User: The target is a carrier domain-containing protein, possibly just one domain of it: MNISQEVLRVVDEVLSLNGRSATFTRDTPLLGAIPELDSMAVVTLITTLEEQFGLVVDDDDIDGSTFATVGSLTDFVSSKLAT

The starting nanobody is: QVQLVESGGGLVQAGGSLRLSCAVSGRTFGIIRMGWFRQAPGKEREFVATIVASTDFTLYADSVKGRFTISRDTAKNMVFLQMNSLKIEDTALYYCAVFDRSPLSGRRGSSRYNYWGQGTQVTVSS

In silico complex, binder last:
């Protein structure tokens, strides 16, 4: 099970991308680049990631770079899982 | 509160296999993530593997991927680590750990593993 693939599956599902995530890479920009990712979608994405990966995300855990790219989001999730 | 007891460690030749077990007891209702860590002498404790209770999603450290498998038996409150193709570098004290959400409220707090076992020793010889 690849963590990057699972994070992308969640992103695709939450944003209703209908498989568009298949072309995404670690460098693919998210926040500000994908119109479906608005402020409400960010909240839903965080909640879904918490359930999928068994996480608790504190407001202080999130900074302006967390949702910048697929890679930054994946690295955030990986870090939370390993600690 | 939650108690964890590891077993199944021992001495094994390189290339061999061991299966570690972790019995989880107490108030287990709030456990959402379970994992294995290890610590070799003179080194920091390192992540080995995790499994998410609700989804069975698994993540492995790169050093064990393809050789180790985490699993669980929900009915018996057990977590397992199957270790195959063991290397001398796998020699360590292996800890079971869980993240129990019960002491947290809302989005407050840490999702760090908060209950730990005493560890079981794995020694891999040439």
């Amino acid at each position: 099970m690849n963590i990057s693939q699972e994070v992308l599956r969640v992103v695709d599902e939450v944003l209703s991308l209908n498989g568009r995530s298949a072309t995404f890479t670690r460098d693919t920009p998210l926040l500000g680049a994908i119109p479906e990712l608005d402020s409400m979608a960010v909240v839903t994405l965080i909640t879904t990631l918490e359930e999928q990966f068994g996480l608790v995300v504190d407001d202080d855990d999130i900074d302006g770079s967390t949702f910048a790219t697929v890679g930054s989001l994946t690295d955030f999730v990986s870090s939370k899982l390993a600690t | 509160q939650v108690q964890l007891v590891e077993s199944g460690g021992g001495l094994v030749q390189a290339g061999g296999s061991l299966r570690l077990s972790c019995a989880v007891s107490g108030r287990t209702f709030g456990i959402i993530r379970m994992g294995w860590f290890r610590q070799a002498p003179g080194k920091e404790r390192e992540f080995v593997a995790t499994i998410v209770a609700s989804t069975d999603f698994t993540l492995y450290a790169d050093s064990v991927k393809g050789r180790f498998t985490i699993s669980r038996d929900t009915a018996k409150n057990m977590v397992f680590l199957q270790m195959n193709s063991l290397k001398i570098e796998d020699t360590a004290l292996y800890y079971c750990a869980v993240f129990d959400r019960s002491p947290l409220s809302g989005r407050r707090g840490s999702s760090r593993y908060n209950y730990w076992g005493q560890g079981t020793q794995v020694t891999v010889s040439s």

How does it sit?

Advisor: All structures and binding effects here are computed, with none tested experimentally. Numbering runs sequentially along each chain, not by an antibody scheme.

The nanobody's CDR2 covers target Ile3, Glu6, Glu51 to Phe53 and Leu81. In CDR1, Arg33 hydrogen-bonds to the backbone of target Gly54 and rests against Leu81. CDR3 gathers around target Val56, while its Tyr113 holds the target's C-terminal end. Framework Phe47 meets target Ala82.

User: What does Ser54Arg/Phe99Leu do?

Advisor: Predicted binding is improved. In CDR2, Ser54's hydrogen bond to the backbone of target Glu51 gives way to arginine packing, with a positive charge that may suit the acidic neighbor. In CDR3, Phe99 lay against target Val56, whereas the smaller leucine only grazes Gly54 and Val56. Neither mutation can be credited alone, and both enter the running best.

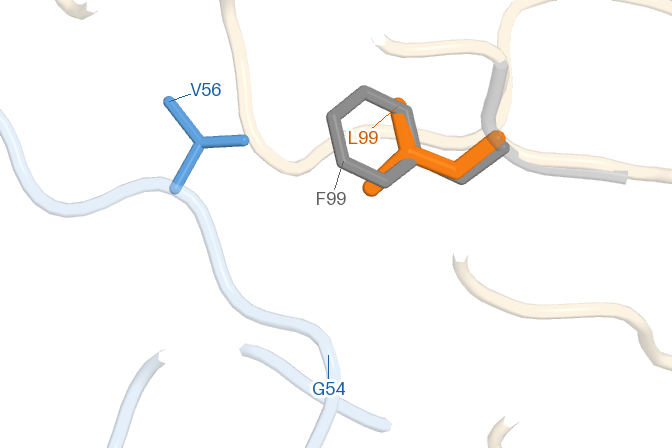
Phe99Leu near target Gly54 and Val56, with the old side chain gray, the new one orange and target residues blue. In every panel, a dashed line is a polar contact in that particular model; the description keeps to bonds found in a majority of the models.

User: And Arg33Lys in CDR1?

Advisor: It greatly reduces predicted binding, and no reliable pose emerges. Arg33 hydrogen-bonds to the backbones of target Gly54 and Lys80 while touching Leu81. Lysine keeps the charge but probably cannot bridge those sites as arginine's broad guanidinium group does. Arg33 stays.

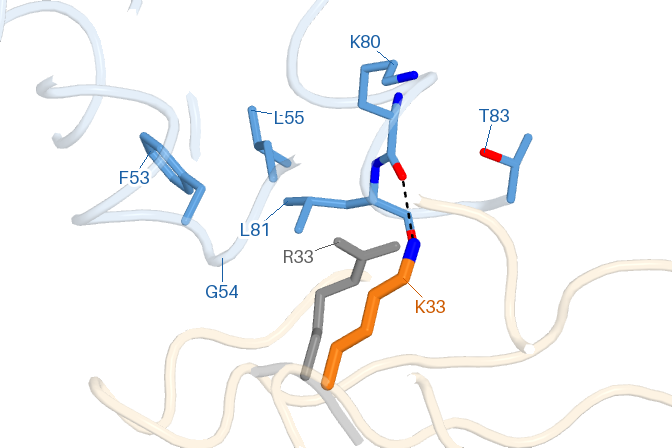
Arg33Lys amid target Gly54, Lys80 and Leu81.

User: What about Arg112Ile/Tyr113Ser in CDR3?

Advisor: Predicted binding falls sharply, so both are dropped. Tyr113 hydrogen-bonded to the backbones of target Leu81 and Thr83 and lay against Thr83; serine makes no lasting contact. Position 112 switches from target Thr83 to Val56, and binder Thr50 and Ser111 lose contacts. Removing the aromatic ring plausibly loosens the hold, though the isoleucine may contribute.

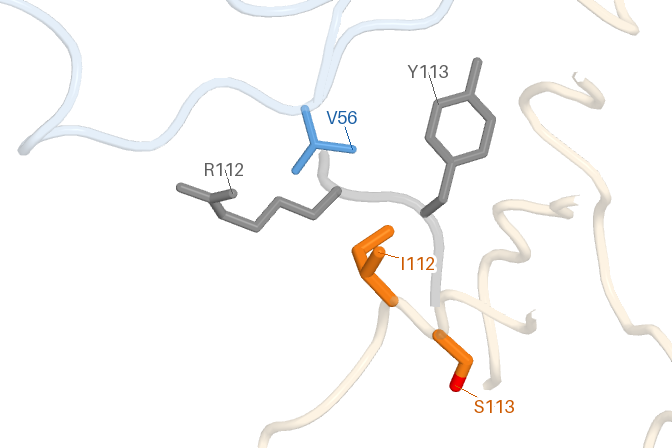
Arg112Ile/Tyr113Ser near target Val56, with the old binder laid onto the new pose.

User: How does Ser111Gly fare in the same loop?

Advisor: This design improves predicted binding and becomes the running best. Serine touched target Val56 and hydrogen-bonded to its backbone, while glycine merely brushes Val56 and Lys80. Lost contacts don't explain a gain, but glycine may let the loop settle with less strain.

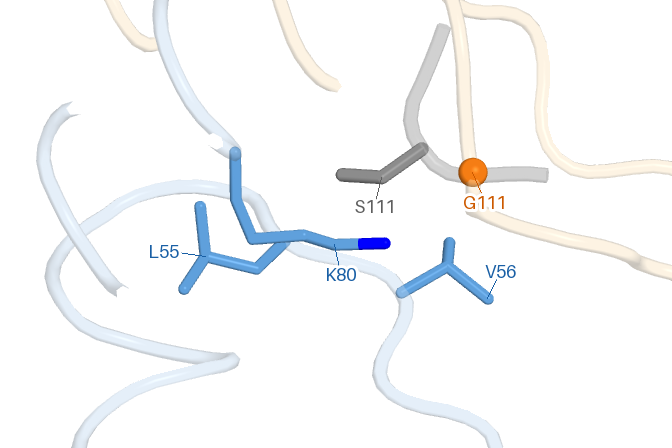
Ser111Gly beside target Leu55, Val56 and Lys80.

User: What happens with Thr50Ile in CDR2?

Advisor: Predicted binding is strongly reduced, and Thr50 remains. Both side chains meet target Leu81, so the contacts don't show why. Isoleucine suits a nonpolar partner chemically, but may be too big for this space.

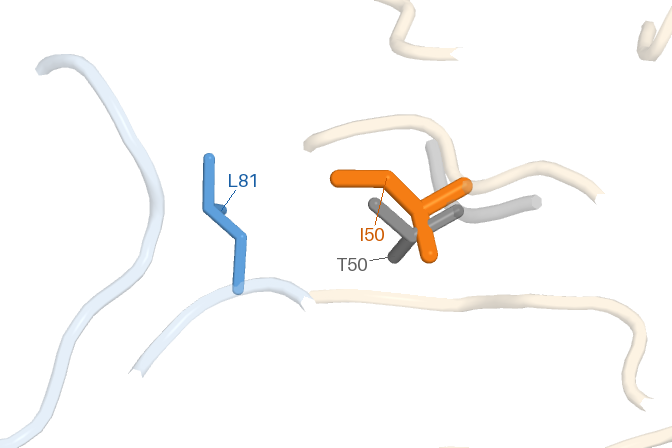
Thr50Ile against target Leu81.

User: And Ser110Gly in CDR3?

Advisor: A large reduction in predicted binding rules it out. Serine skims target Val56 and Lys80; glycine does too, adding faint contact with Asp58 and Asp61. That leaves the loss unexplained, though glycine next to Gly109 and Gly111 could make the binder's loop too flexible.

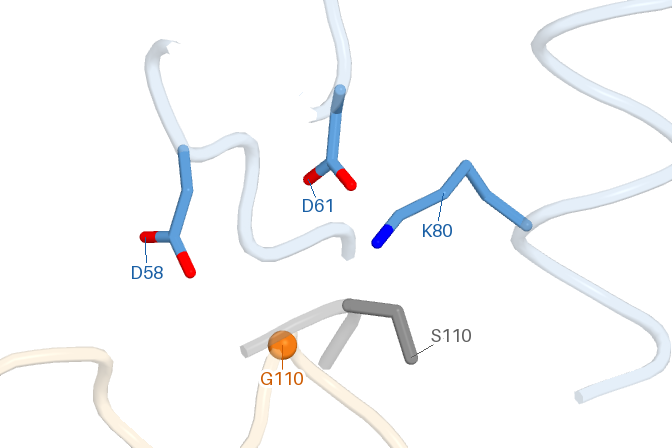
Ser110Gly near target Asp58, Asp61 and Lys80.

User: Next is Leu59Gly/Arg112Tyr.

Advisor: Predicted binding is much reduced, and neither is kept. Leu59 in CDR2 covered target Ile3 and Leu81, which glycine cannot reach. Tyr112 still meets target Thr83, and binder Arg54 gains a salt bridge to target Glu51. Uncovering the hydrophobic patch is the likelier cost, although it is not isolated.

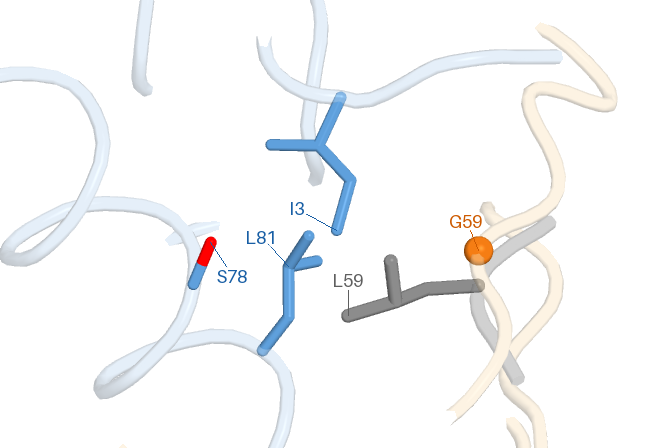
Leu59Gly beside target Ile3, Ser78 and Leu81.

User: What does Leu99Phe/Tyr113Ser give?

Advisor: It lowers predicted binding greatly and is discarded. The pose shifts, with Phe99 meeting target Thr83 instead of lying near Gly54 and Val56. Ser113 again loses the tyrosine's contacts, and binder Arg33 and Thr55 lose their hydrogen bonds to target Lys80 and Gln52, despite new contacts elsewhere. The repeated loss suggests Tyr113 anchors the pose, though each design carries another mutation.

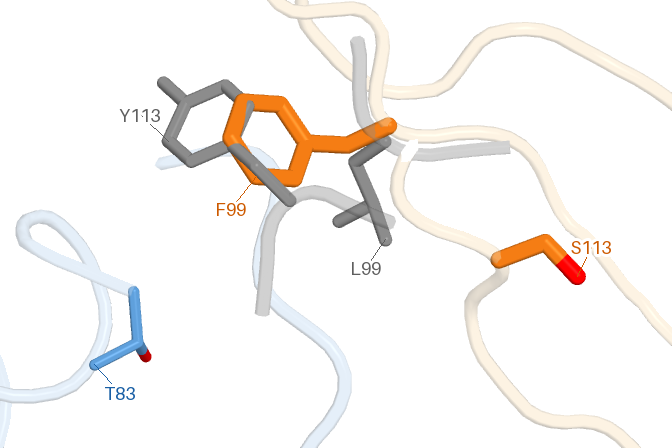
Leu99Phe/Tyr113Ser near target Thr83, with the old binder laid onto the new pose.

User: How about Leu99Ile/Pro103Arg, both in CDR3?

Advisor: Here predicted binding drops steeply, leaving the running best as it is. Ile99 gives up leucine's light touch on target Gly54 and Val56, and neither residue at 103 steadily contacts the target. Binder Phe37, Arg112 and Tyr113 lose contacts with target Ala82, Thr83 and Leu81, respectively. Different branching or the loss of proline's rigidity may reshape the loop.

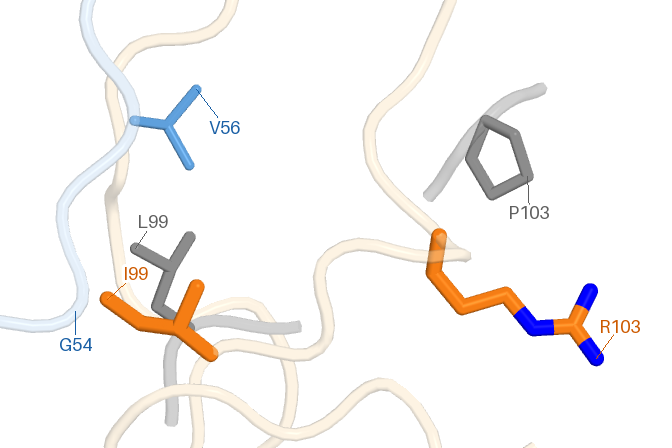
Leu99Ile/Pro103Arg near target Gly54 and Val56.

User: And Thr50Met/Leu59Tyr in CDR2?

Advisor: Predicted binding is heavily reduced, so neither carries forward. Position 50 still meets target Leu81, and position 59 still meets Ile3 and Leu81. Unchanged partners give no explanation, but the larger side chains may crowd Leu81.

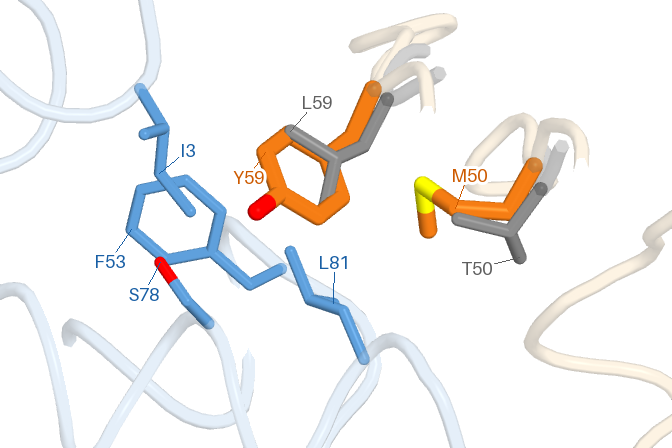
Thr50Met/Leu59Tyr around target Ile3, Phe53 and Leu81.

User: What comes of Ile32Thr/Thr50Val?

Advisor: The pair improves predicted binding, and both join the running best. In CDR1, Thr32 keeps isoleucine's contact with target Gly54 and adds a hydrogen bond to its backbone. Val50 meets target Leu81 as threonine did, with a methyl replacing the hydroxyl at nearly the same size. Either could help.

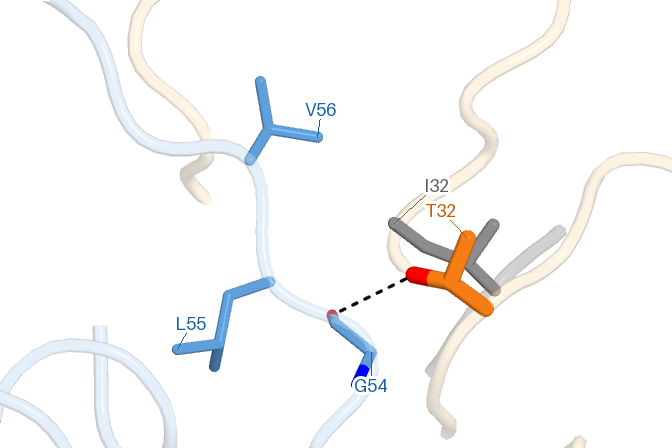
Ile32Thr beside target Gly54, Leu55 and Val56.

User: Then Val50Tyr/Gly109Leu?

Advisor: Predicted binding is greatly reduced, with no trustworthy pose, and both are set aside. Val50 sat against target Leu81, and Gly109 in CDR3 just brushed target Asp58. Tyrosine may overfill the first site, or leucine may restrict the loop.

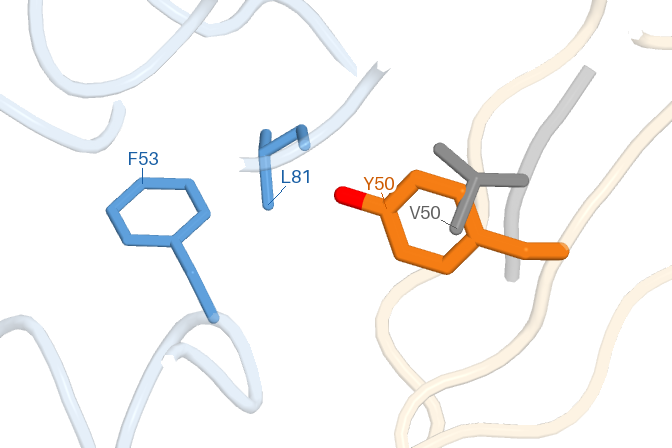
Val50Tyr near target Phe53 and Leu81.

User: What about Val50Leu/Leu99Val?

Advisor: This design sharply reduces predicted binding and is not kept. Val50 and Leu99 rested on target Leu81 and Val56, respectively, but now the pose is too uncertain to read. Both positions remain nonpolar, so size and branching probably matter, though the effects cannot be separated.

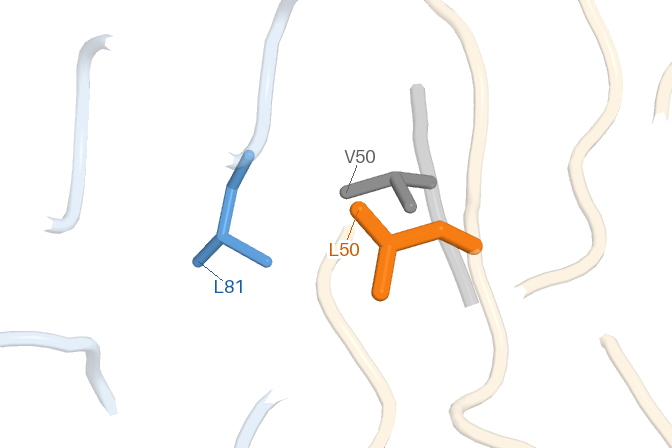
Val50Leu beside target Leu81.

User: And Arg101Thr in CDR3?

Advisor: Predicted binding is essentially unchanged, and the running best keeps Arg101. Arginine only skims target Leu55 and Val56, and threonine skims Val56. This peripheral position seems to need neither the length nor the charge.

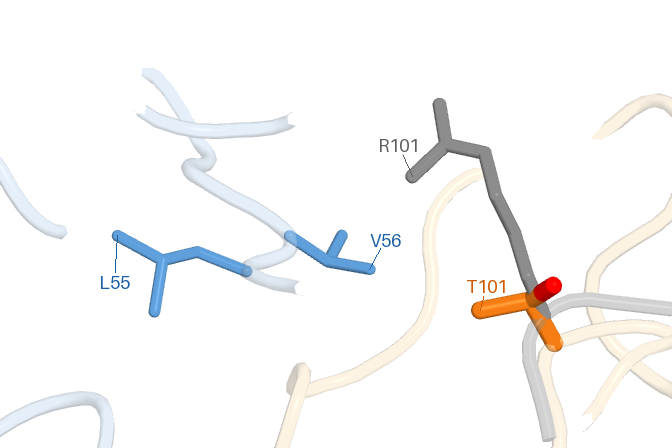
Arg101Thr near target Leu55 and Val56.

User: What does Val50Thr do by itself?

Advisor: The reversion reduces predicted binding, so Val50 stays. Both residues touch target Leu81 and have similar shapes, suggesting that a methyl suits this nonpolar spot better than a hydroxyl. This isolates a benefit from valine, while Thr32's share remains unknown.

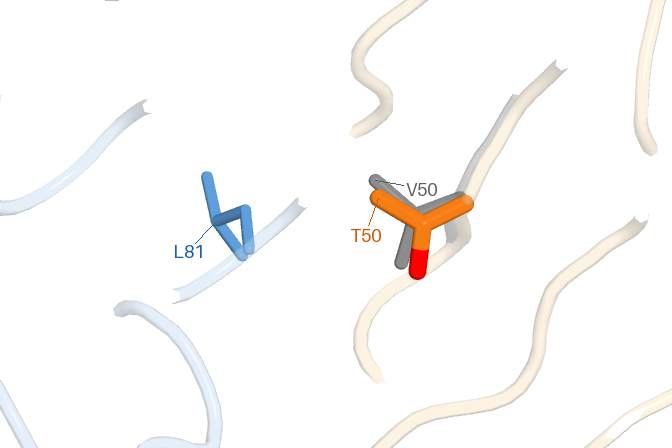
Val50Thr against target Leu81.

User: How does Arg101Glu/Leu104Phe turn out?

Advisor: Predicted binding is reduced, and both CDR3 mutations are left behind. Glu101, like arginine, grazes target Val56, but Phe104 loses leucine's packing there. The ring may fit poorly, or glutamate may be unwelcome near an acidic target.

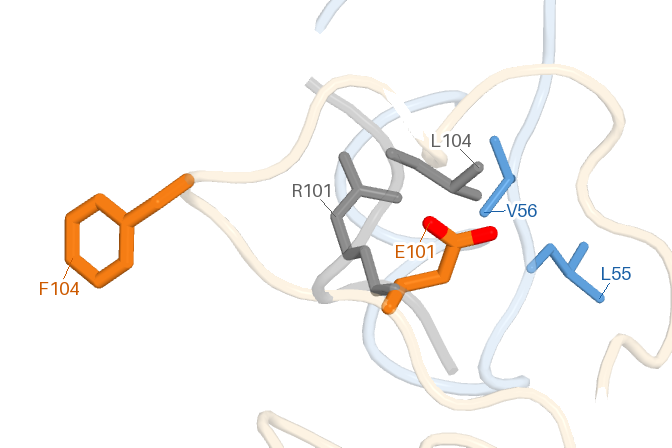
Arg101Glu/Leu104Phe near target Leu55 and Val56.

User: And Gly111Asn?

Advisor: It reduces predicted binding, so Gly111 stays. Where glycine only brushed target Val56 and Lys80, asparagine presses against both and hydrogen-bonds to their backbones. Binder Arg33 and Phe57 also gain contacts, while Phe37 leaves target Ala82. As with serine, a side chain here may cost more in loop fit than its bonds repay.

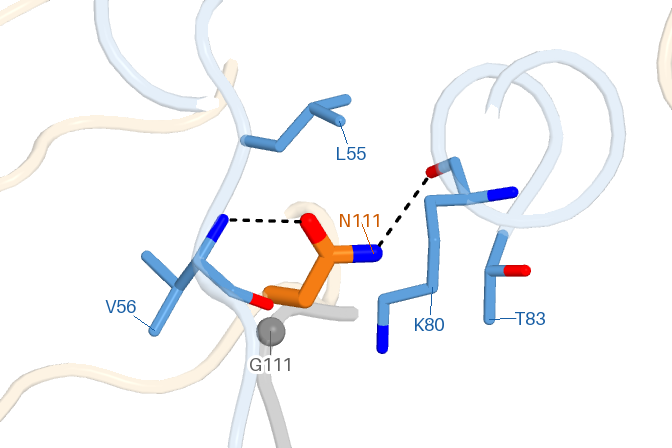
Gly111Asn among target Val56, Lys80 and Thr83.

User: What about Thr55Gln/Gly111Met?

Advisor: Predicted binding falls a long way, no dependable pose forms, and neither is adopted. Thr55 in CDR2 touched target Gln52 and hydrogen-bonded to its backbone, an arrangement the longer glutamine may miss. Methionine could also crowd the space glycine left by target Val56 and Lys80.

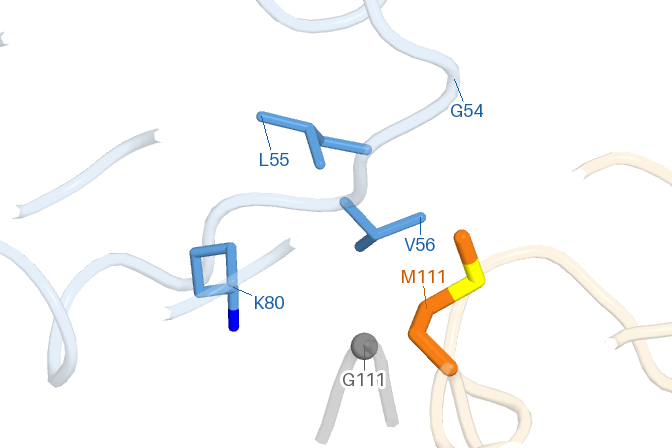
Gly111Met near target Val56 and Lys80.

User: And Arg33Tyr/Arg112Thr?

Advisor: Predicted binding is greatly reduced, without a credible pose, so both arginines stay. Arg33 linked the backbones of target Gly54 and Lys80, and Arg112 lay against target Thr83. Given the lysine result, losing Arg33 could be enough, though Thr112 may add to it.

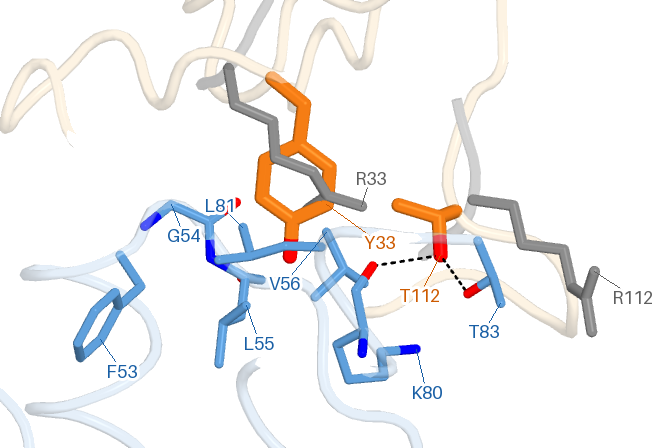
Arg33Tyr/Arg112Thr around target Gly54, Lys80, Leu81 and Thr83.

User: Which design is best overall?

Advisor: The one carrying Ile32Thr/Thr50Val/Ser54Arg/Phe99Leu/Ser111Gly. Its predicted binding is greatly improved over the start, and its interface is modeled with confidence.

Its sequence is: QVQLVESGGGLVQAGGSLRLSCAVSGRTFGITRMGWFRQAPGKEREFVAVIVARTDFTLYADSVKGRFTISRDTAKNMVFLQMNSLKIEDTALYYCAVLDRSPLSGRRGSGRYNYWGQGTQVTVSS

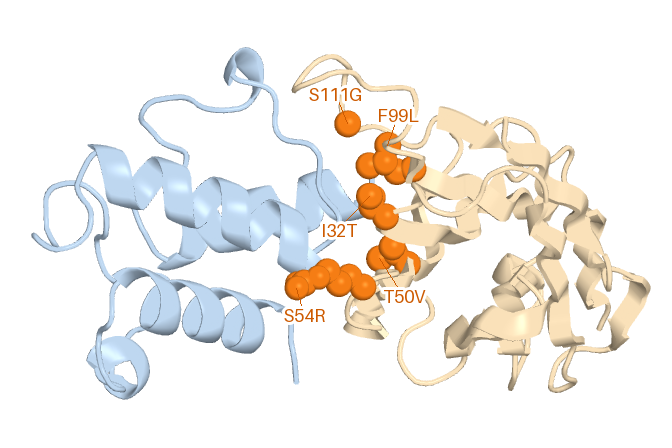
The whole final complex, with the target pale blue, the binder pale orange and side chains that differ from the start as orange spheres.

User: What does this target want from a binder?

Advisor: The predictions favor hydrogen bonds to exposed target backbone around a closely fitted nonpolar patch. Binder Arg33 bridges target Gly54 and Lys80, where charge alone seems insufficient. Short, polar Thr32 and Thr55 bond to target Gly54 and Gln52, and aromatic Tyr113 holds target Leu81 and Thr83, although these residues were never changed alone.

Against target Leu81, the favored residue at binder position 50 is small, nonpolar valine. Binder Val52, Phe57 and Leu59 cover the patch around target Ile3 and Phe53, Phe37 and Phe47 meet target Ala82, and Leu99 and Leu104 meet target Val56. In CDR3, the predictions favor serine at 110, whose backbone bonds to target Lys80, and glycine at 111, while 101 tolerates threonine.

They argue against replacing Arg33, enlarging position 50 or putting a side chain at 111, and less directly against shrinking Leu59 or Tyr113. Extra contacts alone do not ensure better predicted binding.